The target was the RNase P modulator RnpM from Adlercreutzia, possibly just one domain of it.

Target sequence: MPIQTNKRQRTCISCGATREKGGLFRIVRPAEGPVAFDGSGRRSGRGAYVCSGACLAAARKTRKLERALRCKVTDEDYDRVLRELALAEASEQNEE

Starting nanobody, numbered sequentially along the chain: QVKLQESGGGLVQPGGSLRLSCASSVPIDSLYSIGWYRQAPGKQRELVAGIYDDVLLIYADSVKGRFTISRDDAKNTVFLQMNSLTTEDTAVYYCNAKGLDPSSGESYWGQGTQVTVSS

Predicted starting complex, target first:
Amino acid sequence: MPIQTNKRQRTCISCGATREKGGLFRIVRPAEGPVAFDGSGRRSGRGAYVCSGACLAAARKTRKLERALRCKVTDEDYDRVLRELALAEASEQNEE
Amino acid sequence: QVKLQESGGGLVQPGGSLRLSCASSVPIDSLYSIGWYRQAPGKQRELVAGIYDDVLLIYADSVKGRFTISRDDAKNTVFLQMNSLTTEDTAVYYCNAKGLDPSSGESYWGQGTQVTVSS
């Protein structure tokens, strides 16, 4: 049997879609400091992945974000994360 | 499907003001986002201002303090008040909305309204 190397995939905490890591946005709970958007995908800490800002918003409302990160997510943290994610999404639309 | 209709564009002198409107066929709170992009000739389309998750307002750095996005929920309409306009604000301004269903990936665009800032 051929040796198969599988690229590591992640699952959106909101809709359950599975993508390679580069196809999802990462939110991180670092060891110190607040919950943050992880634009590089390489920050240390517990990660949660979403497809889009819409998925992030849904995960917040259903508390899936807090469950995935195993911590309280304040409105201030959420607003900061959403702002950064939305700007990243807007940059991707510029290629149209 | 979301339909968007812009209005309010025109010709204005530097330092002047304009107010853009975008009428949506659906309630604003049924959208993940609704807001404004602009595209000047030869440039990429860029975000100007938007309402995200019904409450979060985001502005491009180039317009902060001069532009204000607002809404009238009874009319499903968002507005962009543009003050202290300069020639660099000249562009076609597009209304954009995204729905809450992330699996569709749908982004809805209006047809655009021209804003020209010229002496």
């Amino acid at each position: 049997m051929p040796i198969q190397t599988n690229k590591r995939q992640r699952t959106c905490i909101s809709c359950g879609a599975t993508r390679e890591k580069g196809g999802l946005f990462r939110i991180v709970r670092p060891a110190e400091g607040p919950v943050a958007f992880d634009g590089s995908g390489r920050r240390s800490g517990r990660g949660a992945y979403v497809c889009s800002g819409a998925c992030l918003a849904a995960a917040r409302k259903t508390r899936k974000l807090e469950r995935a990160l195993r911590c309280k997510v304040t409105d201030e943290d959420y607003d900061r994360v959403l702002r950064e994610l939305a700007l990243a999404e807007a940059s991707e639309q510029n290629e149209e | 499907q979301v339909k968007l209709q812009e209005s309010g564009g025109g010709l204005v002198q530097p330092g002047g003001s304009l107010r853009l409107s975008c009428a949506s066929s659906v309630p604003i709170d049924s959208l993940y986002s609704i807001g404004w992009y602009r595209q000047a000739p030869g440039k990429q389309r860029e975000l100007v201002a938007g309402i995200y998750d019904d409450v979060l307002l985001i502005y491009a750095d180039s317009v902060k303090g001069r532009f204000t996005i607002s809404r009238d929920d009874a009319k499903n309409t968002v507005f962009l008040q543009m003050n202290s306009l300069t020639t660099e604000d000249t562009a076609v301004y597009y209304c954009n909305a995204k729905g809450l269903d992330p699996s569709s990936g749908e982004s809805y665009w209006g047809q655009g309204t021209q804003v020209t800032v010229s002496s």

All structures and changes in binding here were predicted, not measured.

The first variant paired Y32W in CDR1 with N96F in CDR3, and it probably bound far more loosely than the starting design. The binder's Y32 had packed against target G53, A54 and L82, while its N96 only grazed target Q93. Both replacements added bulk, but with no reliable pose for the variant, neither could be singled out.

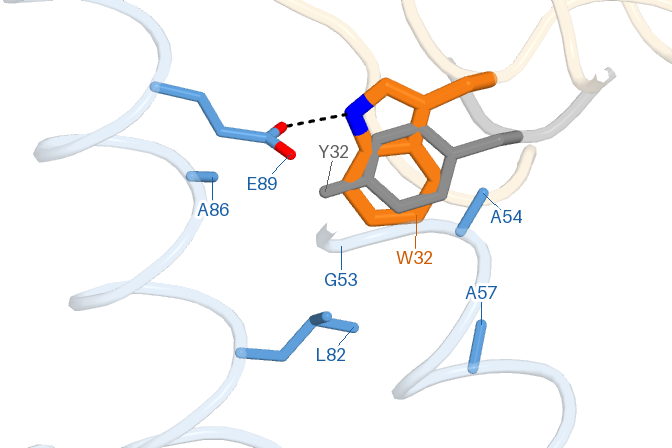
Y32W near target G53, A54 and L82, with the old side chain gray, the new one orange and target residues blue. The close-ups each come from a single predicted structure, whose polar contacts are dashed; the description keeps to bonds found in a majority of the models.

In this binder, D53P with P102K sharply reduced predicted binding. D53 in CDR2 had made a salt bridge to target K61 and a hydrogen bond to target Y78, neither of which proline can supply. P102 in CDR3 had rested on target C55, where lysine would introduce a charge. No dependable pose emerged to separate the effects.

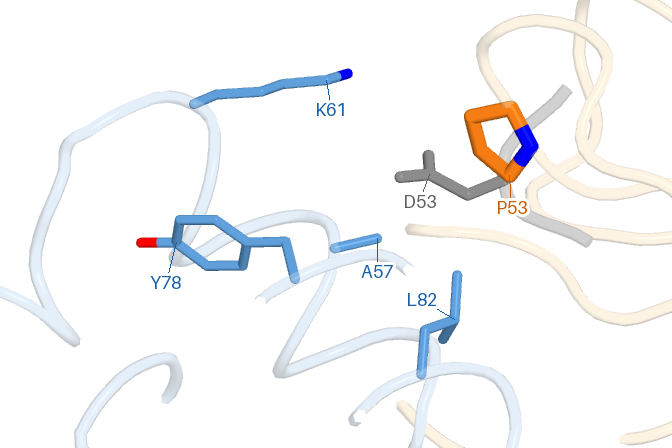
D53P near target A57, K61 and Y78.

Against the starting design, the Y52W and P102L variant lost on predicted affinity. The CDR2 tryptophan still packed on target A86, and the leucine reached target A54 and A58 as well as C55. Binder R45 also gained a salt bridge to target E96, so the contacts did not explain the loss.

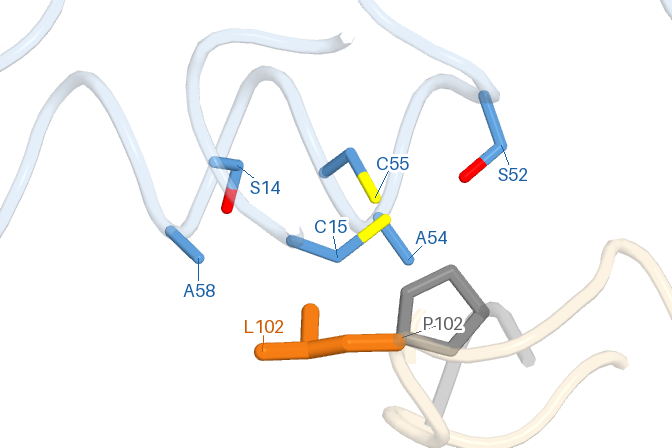
P102L near target A54, C55 and A58.

The Y52F and I58V variant looked like a better binder in the model and became the working design. These CDR2 mutations removed a hydroxyl and a methyl group, yet F52 kept the contact with target A86, and V58 those with target R83 and L87. Binder L57 lost its backbone hydrogen bond to R83. Leaner nonpolar side chains may have fitted this helix better, though neither mutation was tested alone.

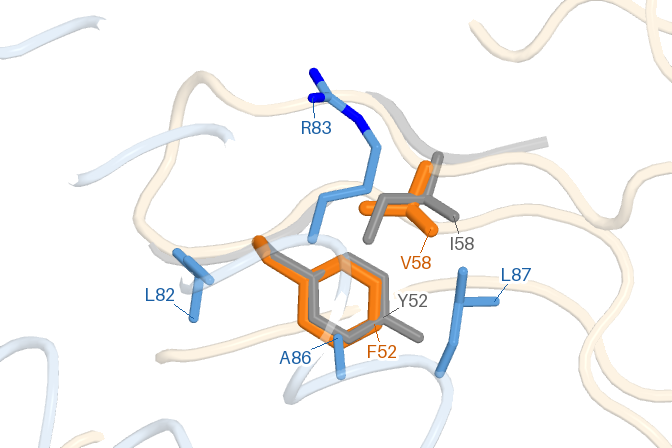
Y52F and I58V near target L82, R83, A86 and L87.

P102L alone, compared with the working design, produced looser predicted binding. Proline and leucine both packed on target A54 and C55, so perhaps what mattered was proline's compact ring or its restraint of the loop.

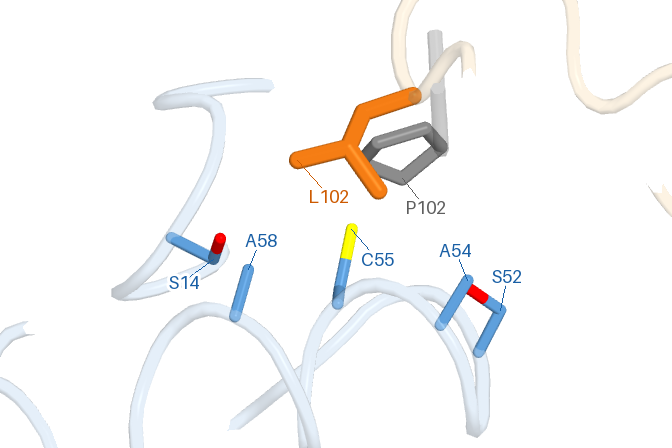
P102L beside target A54 and C55.

Y32E was flagged as probably far looser than the working design. The tyrosine had covered target G53, A54, A57 and L82, and the glutamate variant had no trustworthy pose. A carboxylate was plausibly a poor substitute for a ring on such a nonpolar patch.

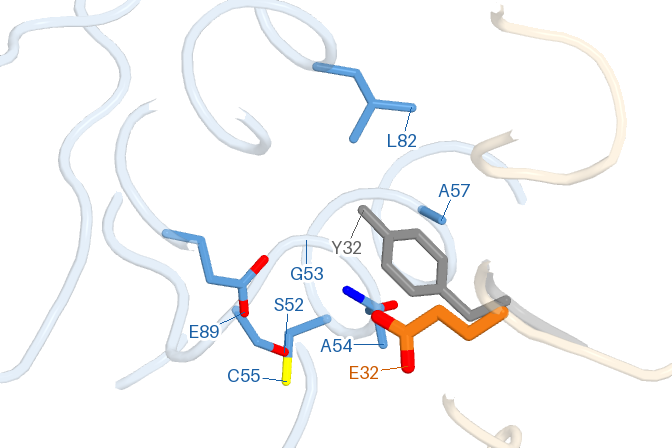
Y32E laid onto the earlier design's pose, near target G53, A54, A57 and L82.

On its own, Y32W greatly reduced predicted binding and also left the pose uncertain. Aromatic character was therefore not enough. The patch around target G53 and A54 seemed to favor tyrosine's particular shape, and possibly its hydroxyl.

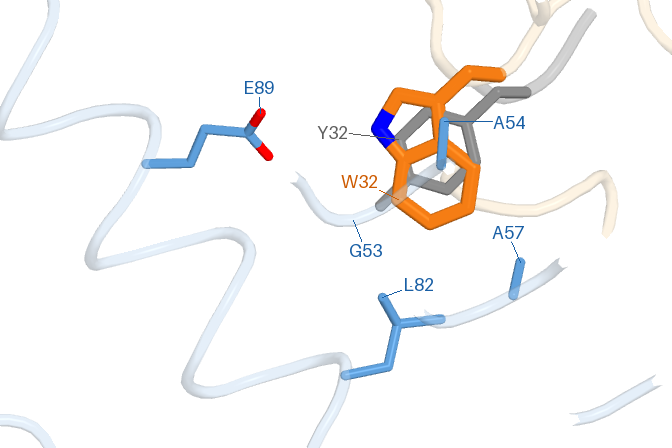
Y32W near target G53, A54, A57 and L82.

Against the working design, V55S won on predicted affinity and was carried forward. Neither side chain at this CDR2 position touched the target consistently, so contacts offered no explanation. Serine may simply have suited the loop or the solvent better.

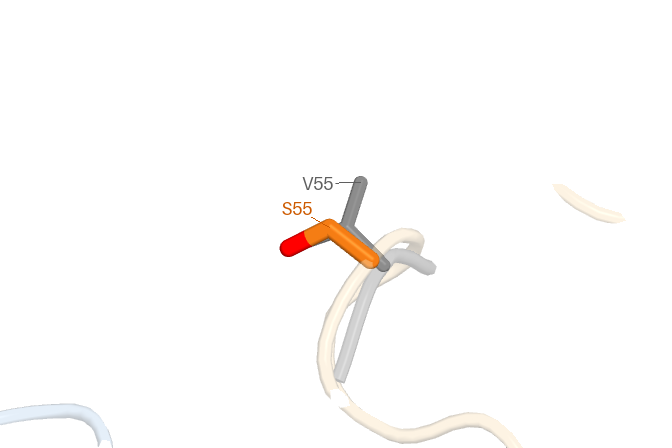
V55S, with no target residue close enough to draw.

The D53V variant looked like a much worse binder in the model. Valine packed on target A57 but gave up the salt bridge to target K61 and the hydrogen bond to target Y78. Binder D54 picked up a salt bridge to target R60, which apparently could not compensate.

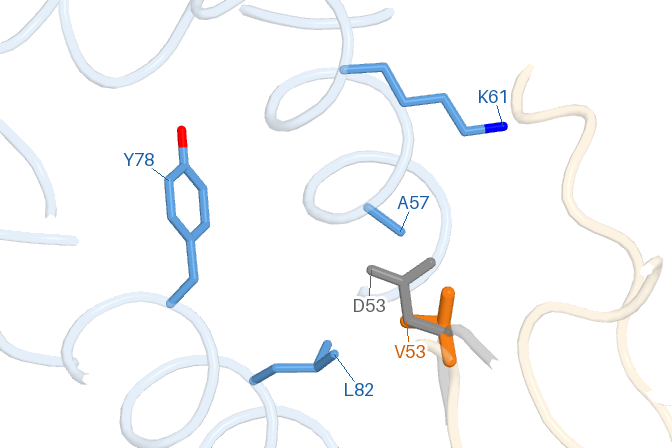
D53V near target A57, K61 and Y78.

L56F in CDR2 produced far looser predicted binding than the working design. Phenylalanine met the same target residues as leucine: D79, L82 and R83. However, binder V58 lost target L87, while framework L47 gained it and binder W109 reached target Q93. The larger ring may have disturbed how the neighboring residues sat.

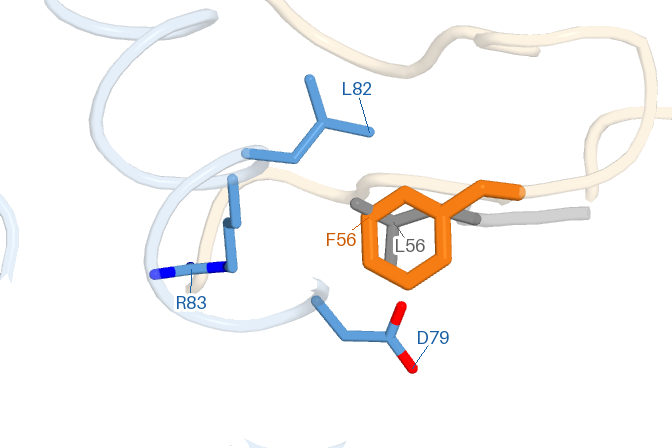
L56F against target D79, L82 and R83.

Y59N came out as probably indistinguishable from the working design and was not kept. Both side chains at this CDR2 position only brushed target L87, so there was presumably little to lose.

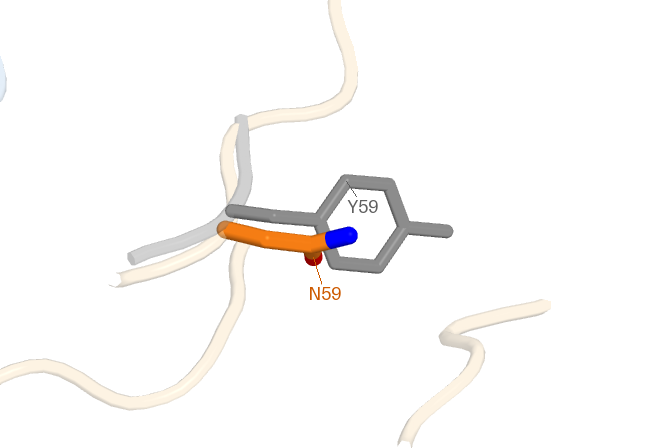
Y59N, with no target residue close enough to draw.

Together, Y32M and P102W cut predicted binding severely. They replaced the tyrosine over target G53, A54, A57 and L82 with a flexible chain, and the proline on target A54 and C55 with a bulky ring. No reliable pose resulted, and either could have been responsible.

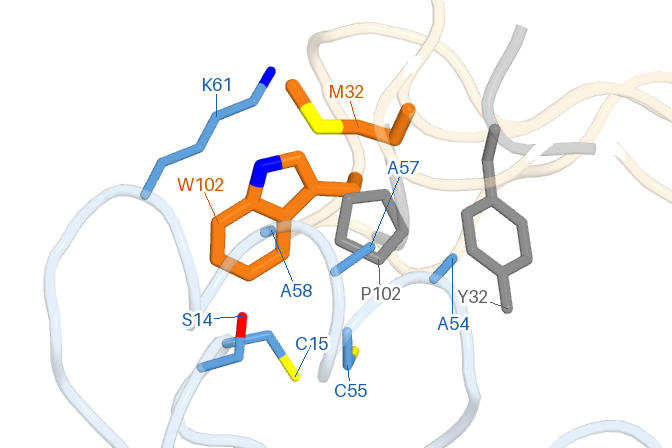
Y32M and P102W near target A54, C55 and A57.

Against the working design, D53Y lost heavily on predicted affinity. The links to target K61 and Y78 disappeared and the pose shifted, with the new tyrosine packing on target G53 and A54 and hydrogen bonding to target E89. Binder Y32 left G53, A57 and L82 for E89, and binder S107 bonded to target Q93. As with valine, new contacts did not seem to replace the aspartate's polar pairing.

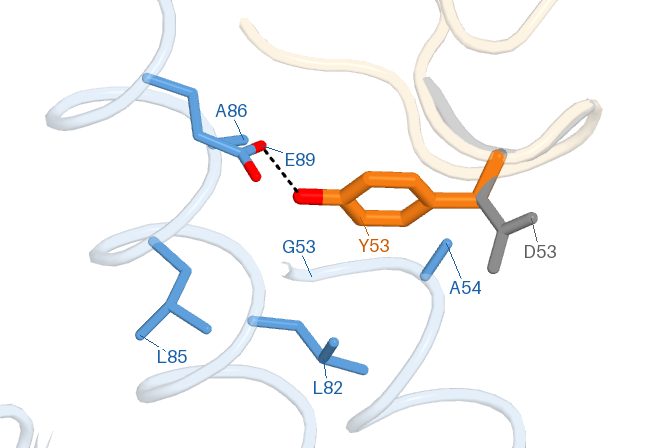
D53Y near target G53, A54 and E89, with the old binder laid onto the new pose.

The L57D and Y59S variant looked neither better nor worse in the model, so the working design stayed. Before and after, these CDR2 side chains made only glancing contact with target R83 and L87, respectively. The new aspartate formed no salt bridge with the arginine.

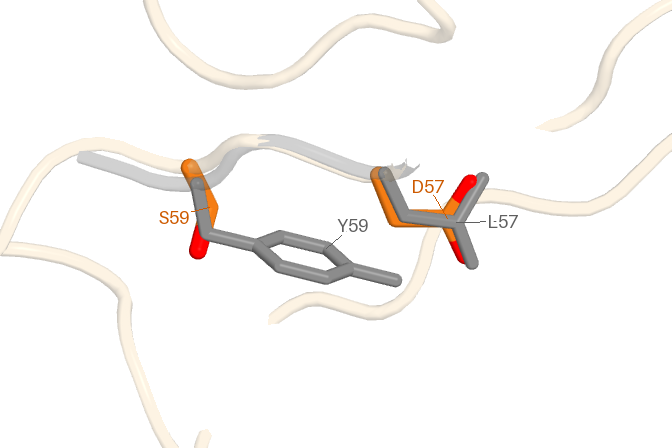
L57D and Y59S, with no target residue close enough to draw.

L56V produced tighter predicted binding and joined the working design. Valine kept target D79 and L82 but let go of R83, while binder F52 now packed on L82 too. The shorter side chain may have let the phenylalanine settle closer to the helix.

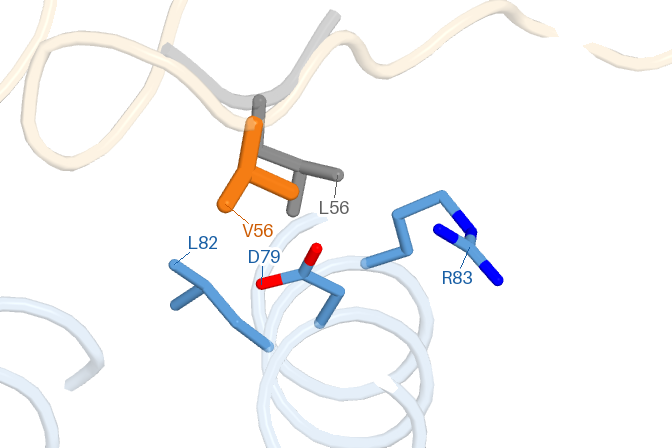
L56V near target D79, L82 and R83.

F52K with L100R was flagged as probably far looser than the working design. Binder F52 had packed on target L82 and A86, while L100 in CDR3 had only skimmed target A54. Positive charge beside these nonpolar surfaces was a plausible problem, but the pose was uncertain and the mutations were not separated.

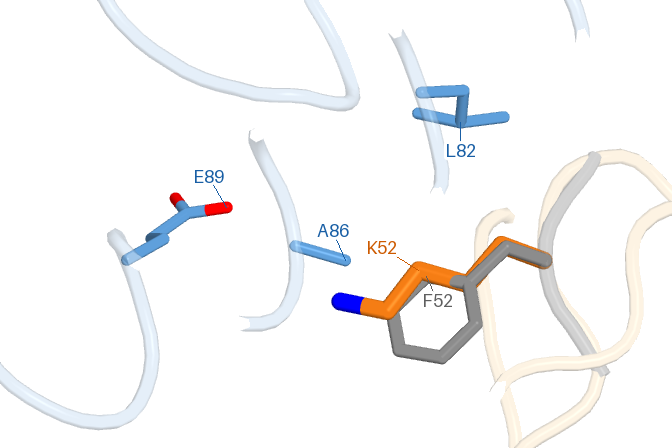
F52K laid onto the earlier design's pose, near target L82, A86 and E89.

In this binder, Y32M with V56W greatly weakened predicted binding, and the pose changed. Y32 had hydrogen bonded to the backbone of target G53 and packed on G53, A54 and A57, whereas methionine retained only A54. The tryptophan added target R60 and Y78 to valine's D79 and L82, plus a hydrogen bond to D79. Either the lost tyrosine or the extra bulk could have displaced the binder.

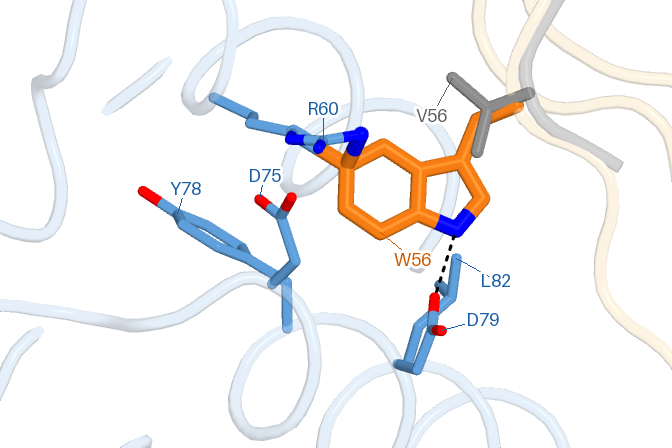
V56W near target R60, Y78, D79 and L82, with the old binder laid onto the new pose.

Against the working design, V56T lost by a wide margin on predicted affinity. The binder took a different pose, with threonine touching target R83 instead of D79 and L82. Threonine is shaped much like valine but swaps a methyl for a hydroxyl, suggesting that this spot needed to stay nonpolar.

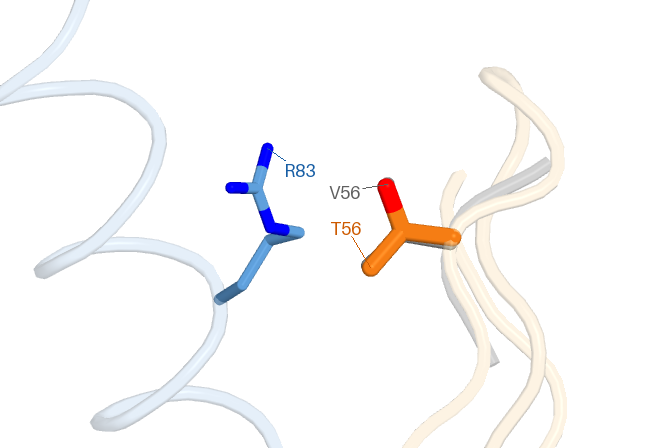
V56T near target R83, with the old binder laid onto the new pose.

The best design overall carried Y52F, V55S, L56V and I58V, all in CDR2. It had a confidently modelled interface and was predicted to bind far better than the starting nanobody.

Final sequence: QVKLQESGGGLVQPGGSLRLSCASSVPIDSLYSIGWYRQAPGKQRELVAGIFDDSVLVYADSVKGRFTISRDDAKNTVFLQMNSLTTEDTAVYYCNAKGLDPSSGESYWGQGTQVTVSS

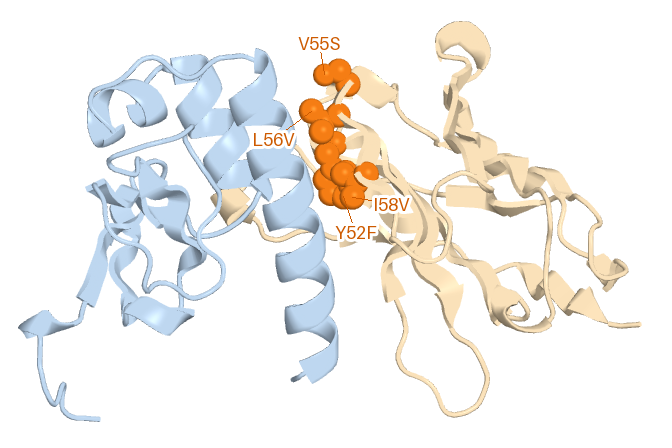
The final complex, with the target pale blue, the binder pale orange and the side chains that differ from the start as orange spheres.

For this target, the predictions favored tyrosine at binder position 32, covering target G53, A54 and A57 and bonding to the G53 backbone. They favored aspartate at 53, paired with target K61 and Y78, and proline at 102, against target A54 and C55. Along the target helix spanning D79 to L87, the preferred binder residues were nonpolar and no larger than needed: phenylalanine at 52 and valines at 56 and 58, with 52 and 58 supported only as a pair. Framework Q44 and L47 touched target N94 and A90 but were never varied.

At the binder's periphery, serine was preferred to valine at 55, while 57 and 59 tolerated the polar replacements tried. The predictions argued against replacing Y32, D53 or P102, and against an aromatic ring or a hydroxyl at 56. Larger side chains that reached more of the target brought no predicted benefit.